# Tuning a minibinder against a phage envelope protein

An arginine on a loop marks this site on a phage envelope protein from Enterobacteriaceae, offering both a positive charge and a long stem to lean on. Elsewhere in the site, strands present aromatic and polar side chains. The binder is an 81-residue miniprotein. Every structure and every gain or loss in binding described here comes from computation, with nothing measured.

Target: MELLVRLGHFFEQARSDADYATFANELRRHQVSYYIYFVSTGNMNFVMANDEVVSVKSARGLLRVRAEASHCLTRAAVIRHFARAINFEQYCRDLASAGVFKWIVDLEEETRHYWSKDNTLLYKECLMPP

Starting binder: MKIEPLGVSEDGGRVEFYFAVYKKEEIVLGFFISSSDGKLKVKYAEKYNPLNLRQKVPSSEETKKEVLEEAKKIAEEFLKQ

Structure prediction before any mutation:
Amino acid sequence: MELLVRLGHFFEQARSDADYATFANELRRHQVSYYIYFVSTGNMNFVMANDEVVSVKSARGLLRVRAEASHCLTRAAVIRHFARAINFEQYCRDLASAGVFKWIVDLEEETRHYWSKDNTLLYKECLMPP
Amino acid sequence: MKIEPLGVSEDGGRVEFYFAVYKKEEIVLGFFISSSDGKLKVKYAEKYNPLNLRQKVPSSEETKKEVLEEAKKIAEEFLKQ
Repeated sequence: MELLVRLGHFFEQARSDADYATFANELRRHQVSYYIYFVSTGNMNFVMANDEVVSVKSARGLLRVRAEASHCLTRAAVIRHFARAINFEQYCRDLASAGVFKWIVDLEEETRHYWSKDNTLLYKECLMPP
Repeated sequence: MKIEPLGVSEDGGRVEFYFAVYKKEEIVLGFFISSSDGKLKVKYAEKYNPLNLRQKVPSSEETKKEVLEEAKKIAEEFLKQ
């Protein structure tokens, strides 16, 4: 239970700071191997090195994910969010409209992959630690 | 038995719901889709747990059939909201 609260807190900090490196370091210290963000629900699943799963549920309203996915719209949303042209809330709305059902962050490879509902890879982001 | 919504997709006017289904704390159906026509159908099922991609879903057809009937009842109640 303490881990779930800490992970939820760290997620909130990363959103407000847009500081991936700090968030990733805290997740690694808690033995997180990768995590899944579900764009439609806002829920997160942290998968530990030992395959234990910690789920953090969001109170956010549902976003409908477009069935026809777009590589171009996915890339545009990612670029605008990285450039801080849109906040996290708009980023999720744009990703849903682009057809992104989930993104997966691998903390060992330091990558983020954006997936359609049919598991088509829409965009891959190489995450550069500071 | 527990059913976890994964999300909602939209194709034109058509809305599809995605779930993970558990029995006795064990995932037994990684993913299923309901149709907006009022009937729950499995359109897409994954070999892997959508909540932990390194874990395979146990694939006994008897277990899936048993779980699916109960999961349909729960999901129908969810969809009435």

In the starting model, the binder's first strand pairs with the backbone of the target's Val65 and Ala67. Binder Glu10 forms a salt bridge with that arginine, Arg64, and binder Leu6 rests on the target's Phe38 and Phe101. All changes are to the binder. Each variant is built from and compared with the current lead, initially the starting design.

## E4L + V8E

The modelled interaction gets much weaker, and no reliable pose emerges. Both positions lie on the first strand, where Glu4 forms a salt bridge with target Lys57 and the backbone of Val8 hydrogen-bonds to target Ser40 and Val65. Leucine cannot keep that bridge, and glutamate puts a charge where the backbones meet. Either could be responsible.

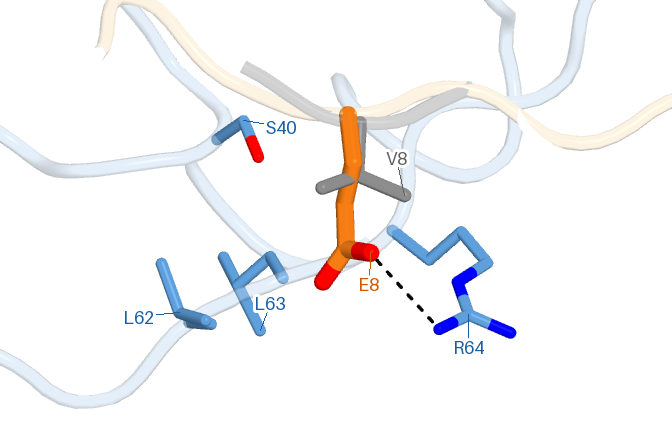
V8E near target Ser40, Leu62, Leu63 and Arg64, with the old side chain gray, the new one orange and target residues blue. These views use one predicted model apiece and draw its polar contacts as dashes; the discussion ignores those that don't recur across predictions.

## L6V + E10M + E46R

This variant falls far behind in the prediction, with no trustworthy placement on the target. Valine shortens the side chain that reaches target Phe38 and Phe101, and methionine removes the charge paired with Arg64. Arginine replaces a loop glutamate that hydrogen-bonds to target Asn119. The costs cannot be separated.

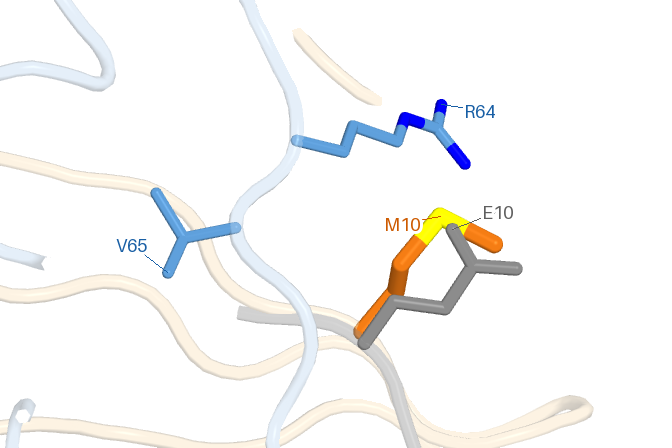
E10M beside the target's Arg64 and Val65.

## P5F + Y22H + Q55L

The modelled interface improves, and this becomes the current lead. On the first strand, Pro5 only grazes the target, whereas Phe5 lies against target Thr41 and Leu62 and makes a backbone hydrogen bond to Asn43. Proline has no backbone NH to donate, so replacing it may help the strand settle. Nearby, binder Glu4 gains a hydrogen bond to target Asn43, and the Leu6 backbone gains one to Thr41. His22 makes only glancing contact and Leu55 nothing steady, so Phe5 is the likeliest contributor, though it is not tested alone.

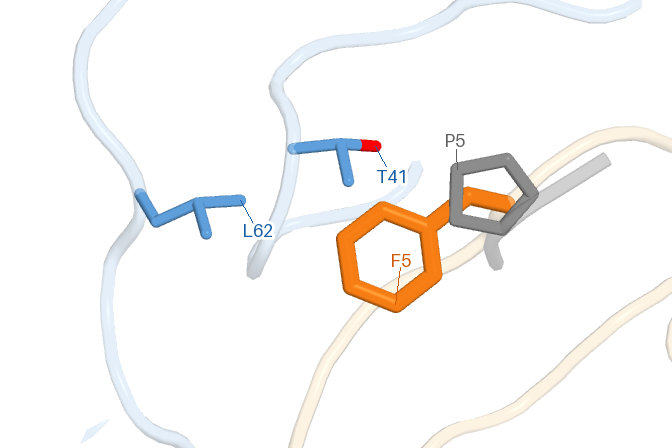
P5F with the target's Thr41 and Leu62.

## E4A + F5W + E10Q

These changes are predicted to impair binding severely, leaving the pose uncertain. Alanine cannot make Glu4's hydrogen bonds to target Asn43 and Ser55, and tryptophan may be too bulky where Phe5 sits. Glutamine keeps roughly the shape of Glu10 but lacks the charge for a salt bridge with target Arg64.

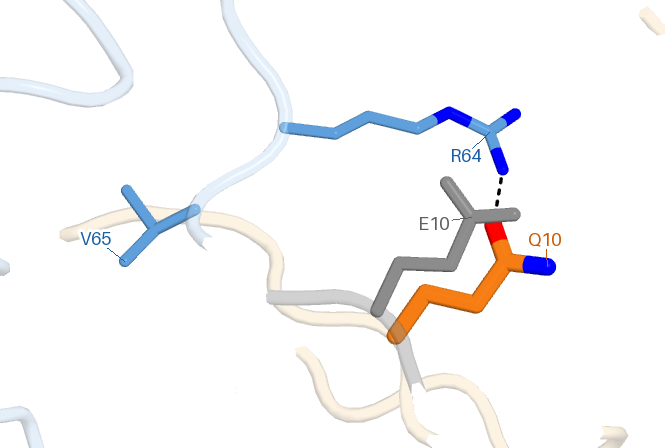
E10Q next to target Arg64 and Val65.

## E4R + L6I + K47H

Here the modelled interface deteriorates sharply. Arg4 leans on target Ser55 but loses the hydrogen bonds that Glu4 makes there and at Asn43. Ile6 keeps leucine's contacts, and loop position 47 has no lasting contact before or after. Binder Leu51 also comes away from target Ile36. The loss of glutamate's hydrogen-bond acceptors is a plausible cause, although isoleucine's different branching could matter too.

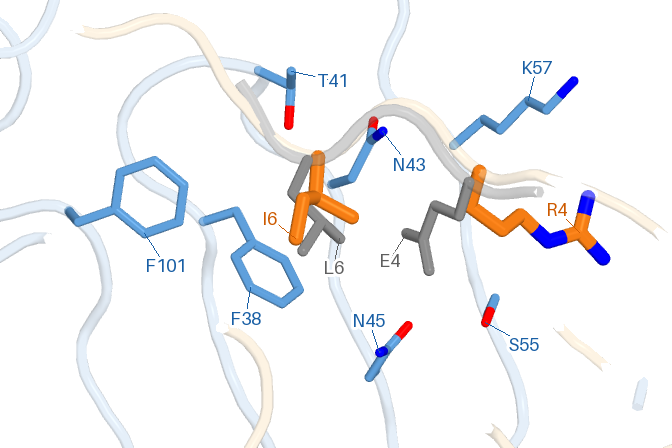
L6I and E4R among target Phe38, Thr41, Asn43, Ser55 and Phe101.

## L6H + I27H

The pair comes out behind in the prediction. His6 still meets target Phe38 and Phe101, but a polar ring probably suits these nonpolar partners less well than leucine. On the third strand, His27 gives up isoleucine's packing against target Val53. Binder Glu25 also loses its backbone pairing with Val53, and Glu4 its hydrogen bond to Asn43.

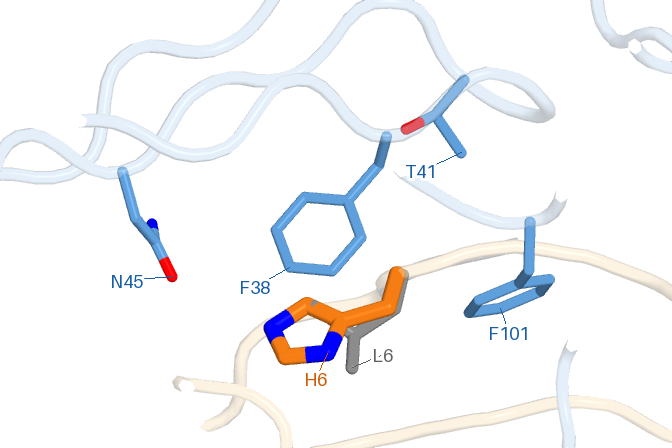
L6H with target Phe38, Thr41, Asn45 and Phe101.

## V15F + V67I

The modelled interaction gets stronger, and both changes join the current lead. Val15, on the second strand, has no steady target contact, but the larger Phe15 reaches Arg64. An aromatic face is a good partner for arginine's stem and flat charged tip, which may explain the gain. Binder position 67, in the helix, makes no steady contact in either form, so any contribution from it is presumably indirect.

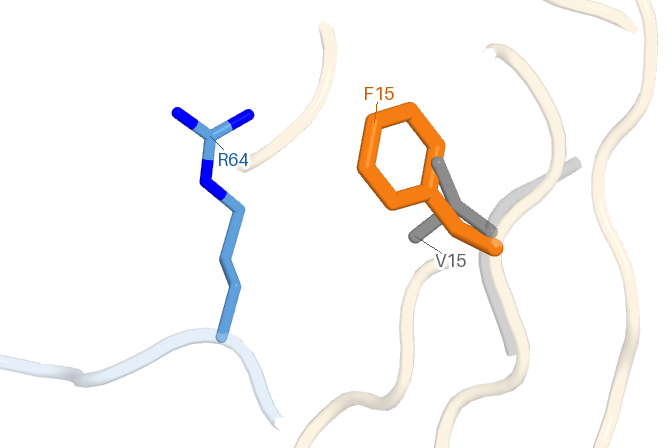
V15F and the target's Arg64.

## H22Y + P50L + L55Q

Restoring two starting residues while replacing a loop proline is predicted to impair binding. Tyr22 actually gains a hydrogen bond to target Asn45 and packs against Val53, while position 55 still has no steady partner. Pro50, however, sits against target Tyr34 and Val47, and Leu50 merely brushes Lys102. Losing that seat may outweigh what tyrosine adds.

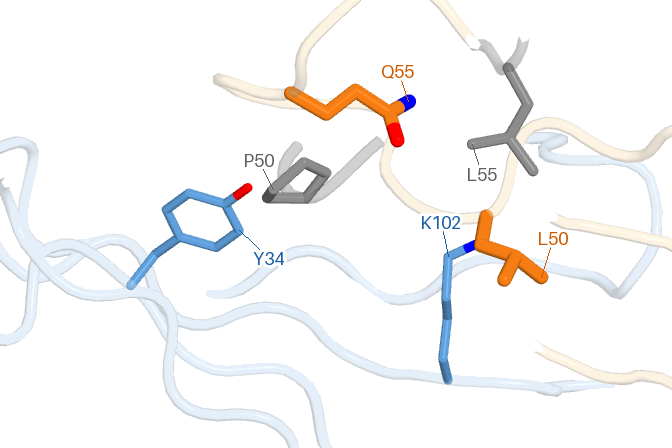
P50L and L55Q near target Tyr34 and Lys102, with the old binder laid onto the new pose.

## E10L + F15Q + E16M

The modelled interaction becomes far weaker. Leu10 preserves the backbone pairing with target Val65 and Ala67 but loses both the salt bridge and the packing with Arg64. Gln15 offers that arginine a hydrogen bond in place of an aromatic face, and Met16 gives up Glu16's salt bridge to target Lys117. Backbone pairing appears unable to make up for these side-chain losses.

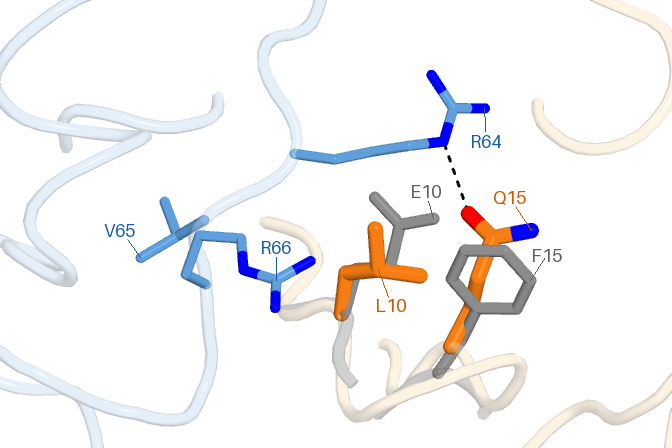
E10L and F15Q with target Arg64, Val65 and Arg66.

## P50F + N52D

The prediction is essentially unchanged, and the current lead stays. The loop trades contacts: Phe50 loses proline's packing on target Tyr34 and Val47 but makes a backbone hydrogen bond to Lys102. Asp52 hydrogen-bonds to target Tyr34 and packs against it and Ile104, whereas Asn52 only skims Trp115. Binder Leu6 slips off target Phe101. Gains and losses may simply cancel.

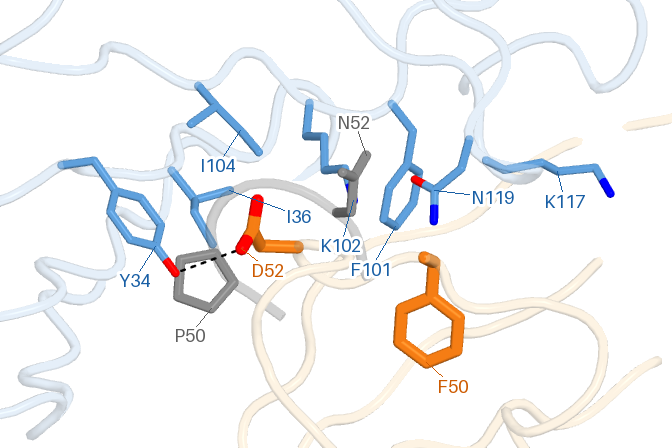
N52D and P50F near target Tyr34, Phe101, Lys102 and Ile104, with the old binder laid onto the new pose.

## E10D + Y18F + L53H

This variant comes out about level in the prediction and is not carried forward. Asp10, though shorter than glutamate, keeps the salt bridge to target Arg64 and the backbone pairing. Phe18 rests on target Phe101 and Lys117 as tyrosine does, and loop position 53 remains without a steady contact. The result suggests that charge matters more than length at position 10, and that the hydroxyl of Tyr18 is dispensable.

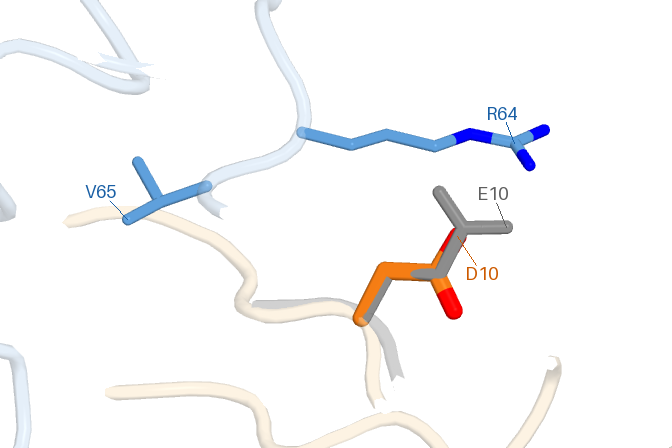
E10D alongside target Arg64 and Val65.

## V8I + P50I + A71F

The modelled interface deteriorates greatly. Ile8 retains valine's backbone hydrogen bonds but loses its packing on target Leu62 and Arg64, hinting at a snug fit. Ile50 leaves target Tyr34 and Val47 for Phe101 and Lys102. Helix position 71 has no steady target contact, though a large ring there could disturb the binder's own fold. The contacts alone do not explain so large a drop.

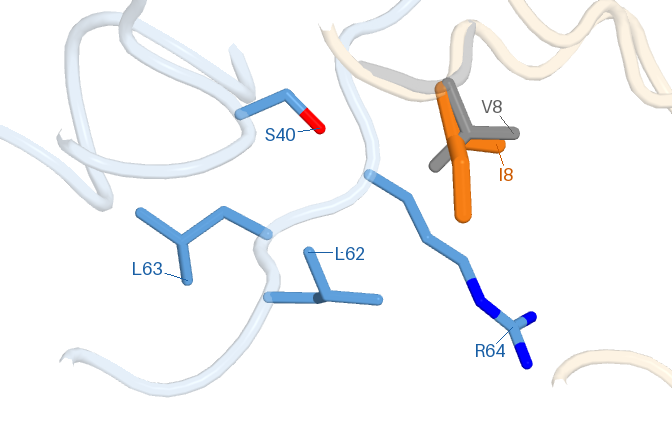
V8I with target Ser40, Leu62, Leu63 and Arg64.

## E4M + L6V + L53M

Predicted binding is heavily impaired. Met4 lies against target Asn43 but no longer hydrogen-bonds to it or to Ser55. Val6 keeps leucine's partners, perhaps with a looser fit, and Met53 finds no steady partner. As with E4R + L6I + K47H, positions 4 and 6 change together, so their effects remain entangled.

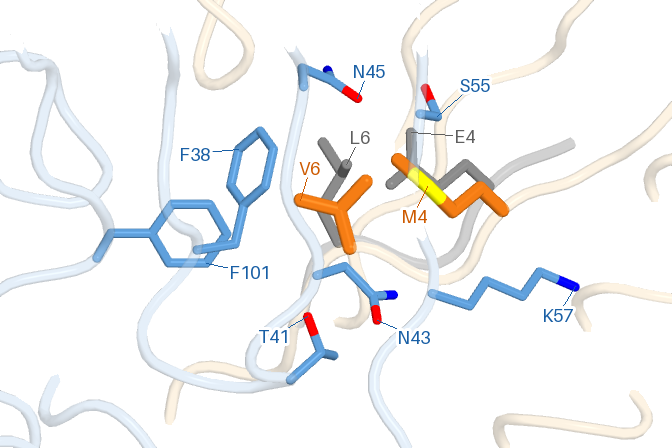
L6V and E4M among target Phe38, Thr41, Asn43, Ser55 and Phe101.

## F15L + P50A

With these smaller side chains, the modelled interaction gets weaker. Leu15 hardly reaches target Arg64, against which phenylalanine packs. Ala50 swaps proline's seat on target Tyr34 and Val47 for faint contacts with residues including Phe38 and Lys102. Both changes give up packing, and either could account for the decline.

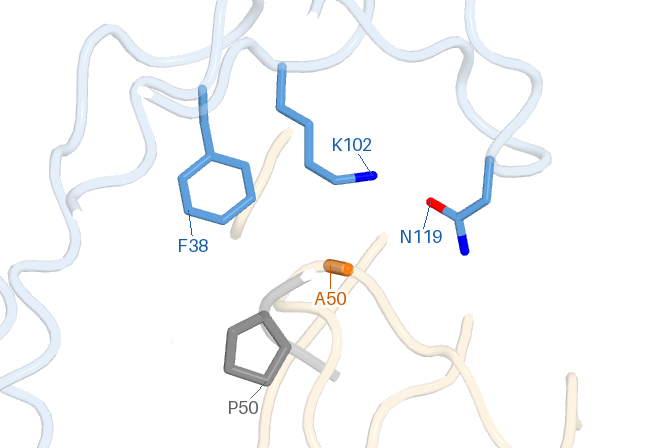
P50A near target Phe38, Lys102 and Asn119, with the old binder laid onto the new pose.

## G7L + E10K

The variant lands far behind in the prediction, without a dependable pose. Lysine puts a positive charge where Glu10 pairs with target Arg64, so repulsion is likely. Gly7 lightly touches target Ser40, Thr41 and Phe101 from the first strand, and there may be no room there for leucine.

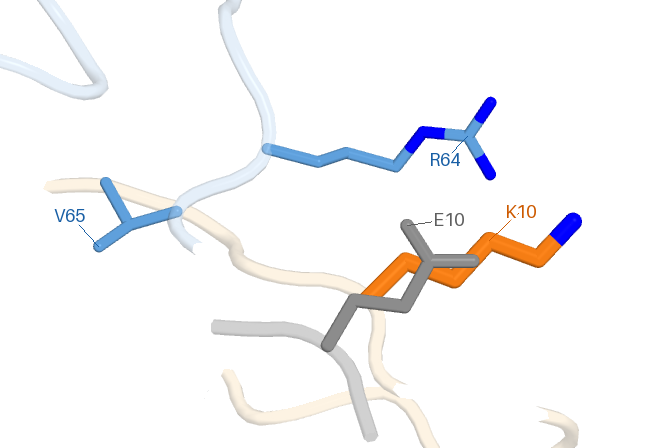
E10K by target Arg64 and Val65, with the variant laid onto the earlier design's pose.

## S9V + N52D + L53P

This combination is predicted to improve binding and becomes the current lead. Ser9 packs only against target Lys117, while Val9 also reaches Val65, Ala67 and Phe101. Valine suits both a strand and these nonpolar neighbors.

In the loop, Asp52 packs on target Tyr34 and Ile104, despite lying near the like-charged Asp106. Pro53 meets target Trp115 and Asn119, where leucine has no steady contact, and binder Arg54 gains a salt bridge to Glu109 and packing on Trp115. N52D also appears in a variant with no predicted gain, so the benefit may depend on its companions here.

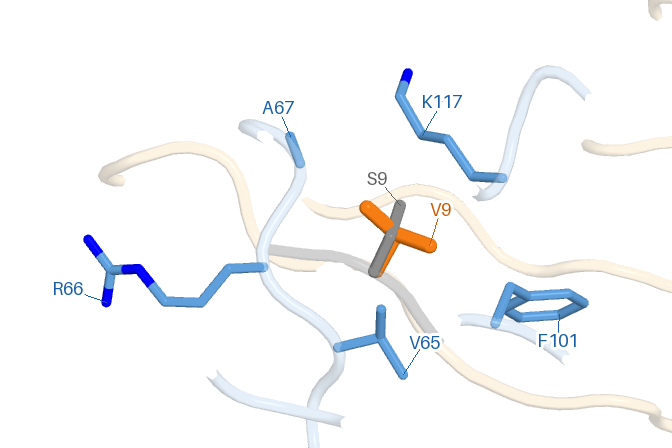
S9V with target Val65, Arg66, Ala67, Phe101 and Lys117.

## What this target wants from a binder

The best design overall carries P5F + S9V + V15F + Y22H + N52D + L53P + Q55L + V67I. It comes out far ahead of the start in the prediction, with a confidently modelled interface.

Final binder: MKIEFLGVVEDGGRFEFYFAVHKKEEIVLGFFISSSDGKLKVKYAEKYNPLDPRLKVPSSEETKKEILEEAKKIAEEFLKQ

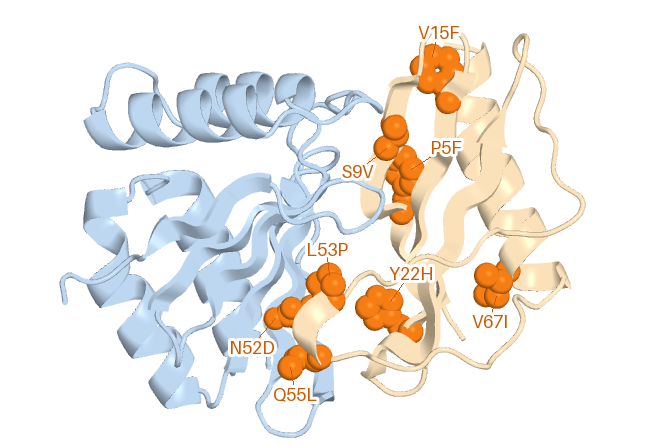
The whole final complex, with the target pale blue, the binder pale orange and side chains that differ from the start as orange spheres.

The predictions favor a first strand that pairs with the target's backbone and carries well-matched side chains. Glutamate at binder position 4 hydrogen-bonds to target Asn43, Asn45 and Ser55. Phe5, Leu6, Val8 and Val9 supply nonpolar packing across target Leu62, Phe38, Phe101 and Val65, helped by an aromatic ring at position 18.

The target's Arg64 is best served in these models by an acid at binder position 10, either glutamate or aspartate, and phenylalanine at 15. Binder Glu16 pairs with target Lys117. In the loop, the favored arrangement keeps Pro50, sets Asp52 and Pro53 against target Tyr34 and Trp115 respectively, and lets Arg54 reach Asp106 and Glu109.

The predictions argue against removing the acid at position 4 or 10, replacing Leu6, enlarging Gly7 or Val8, or giving up the ring at 15. Because every variant combines changes, these preferences are inferences from patterns, best supported where several variants agree.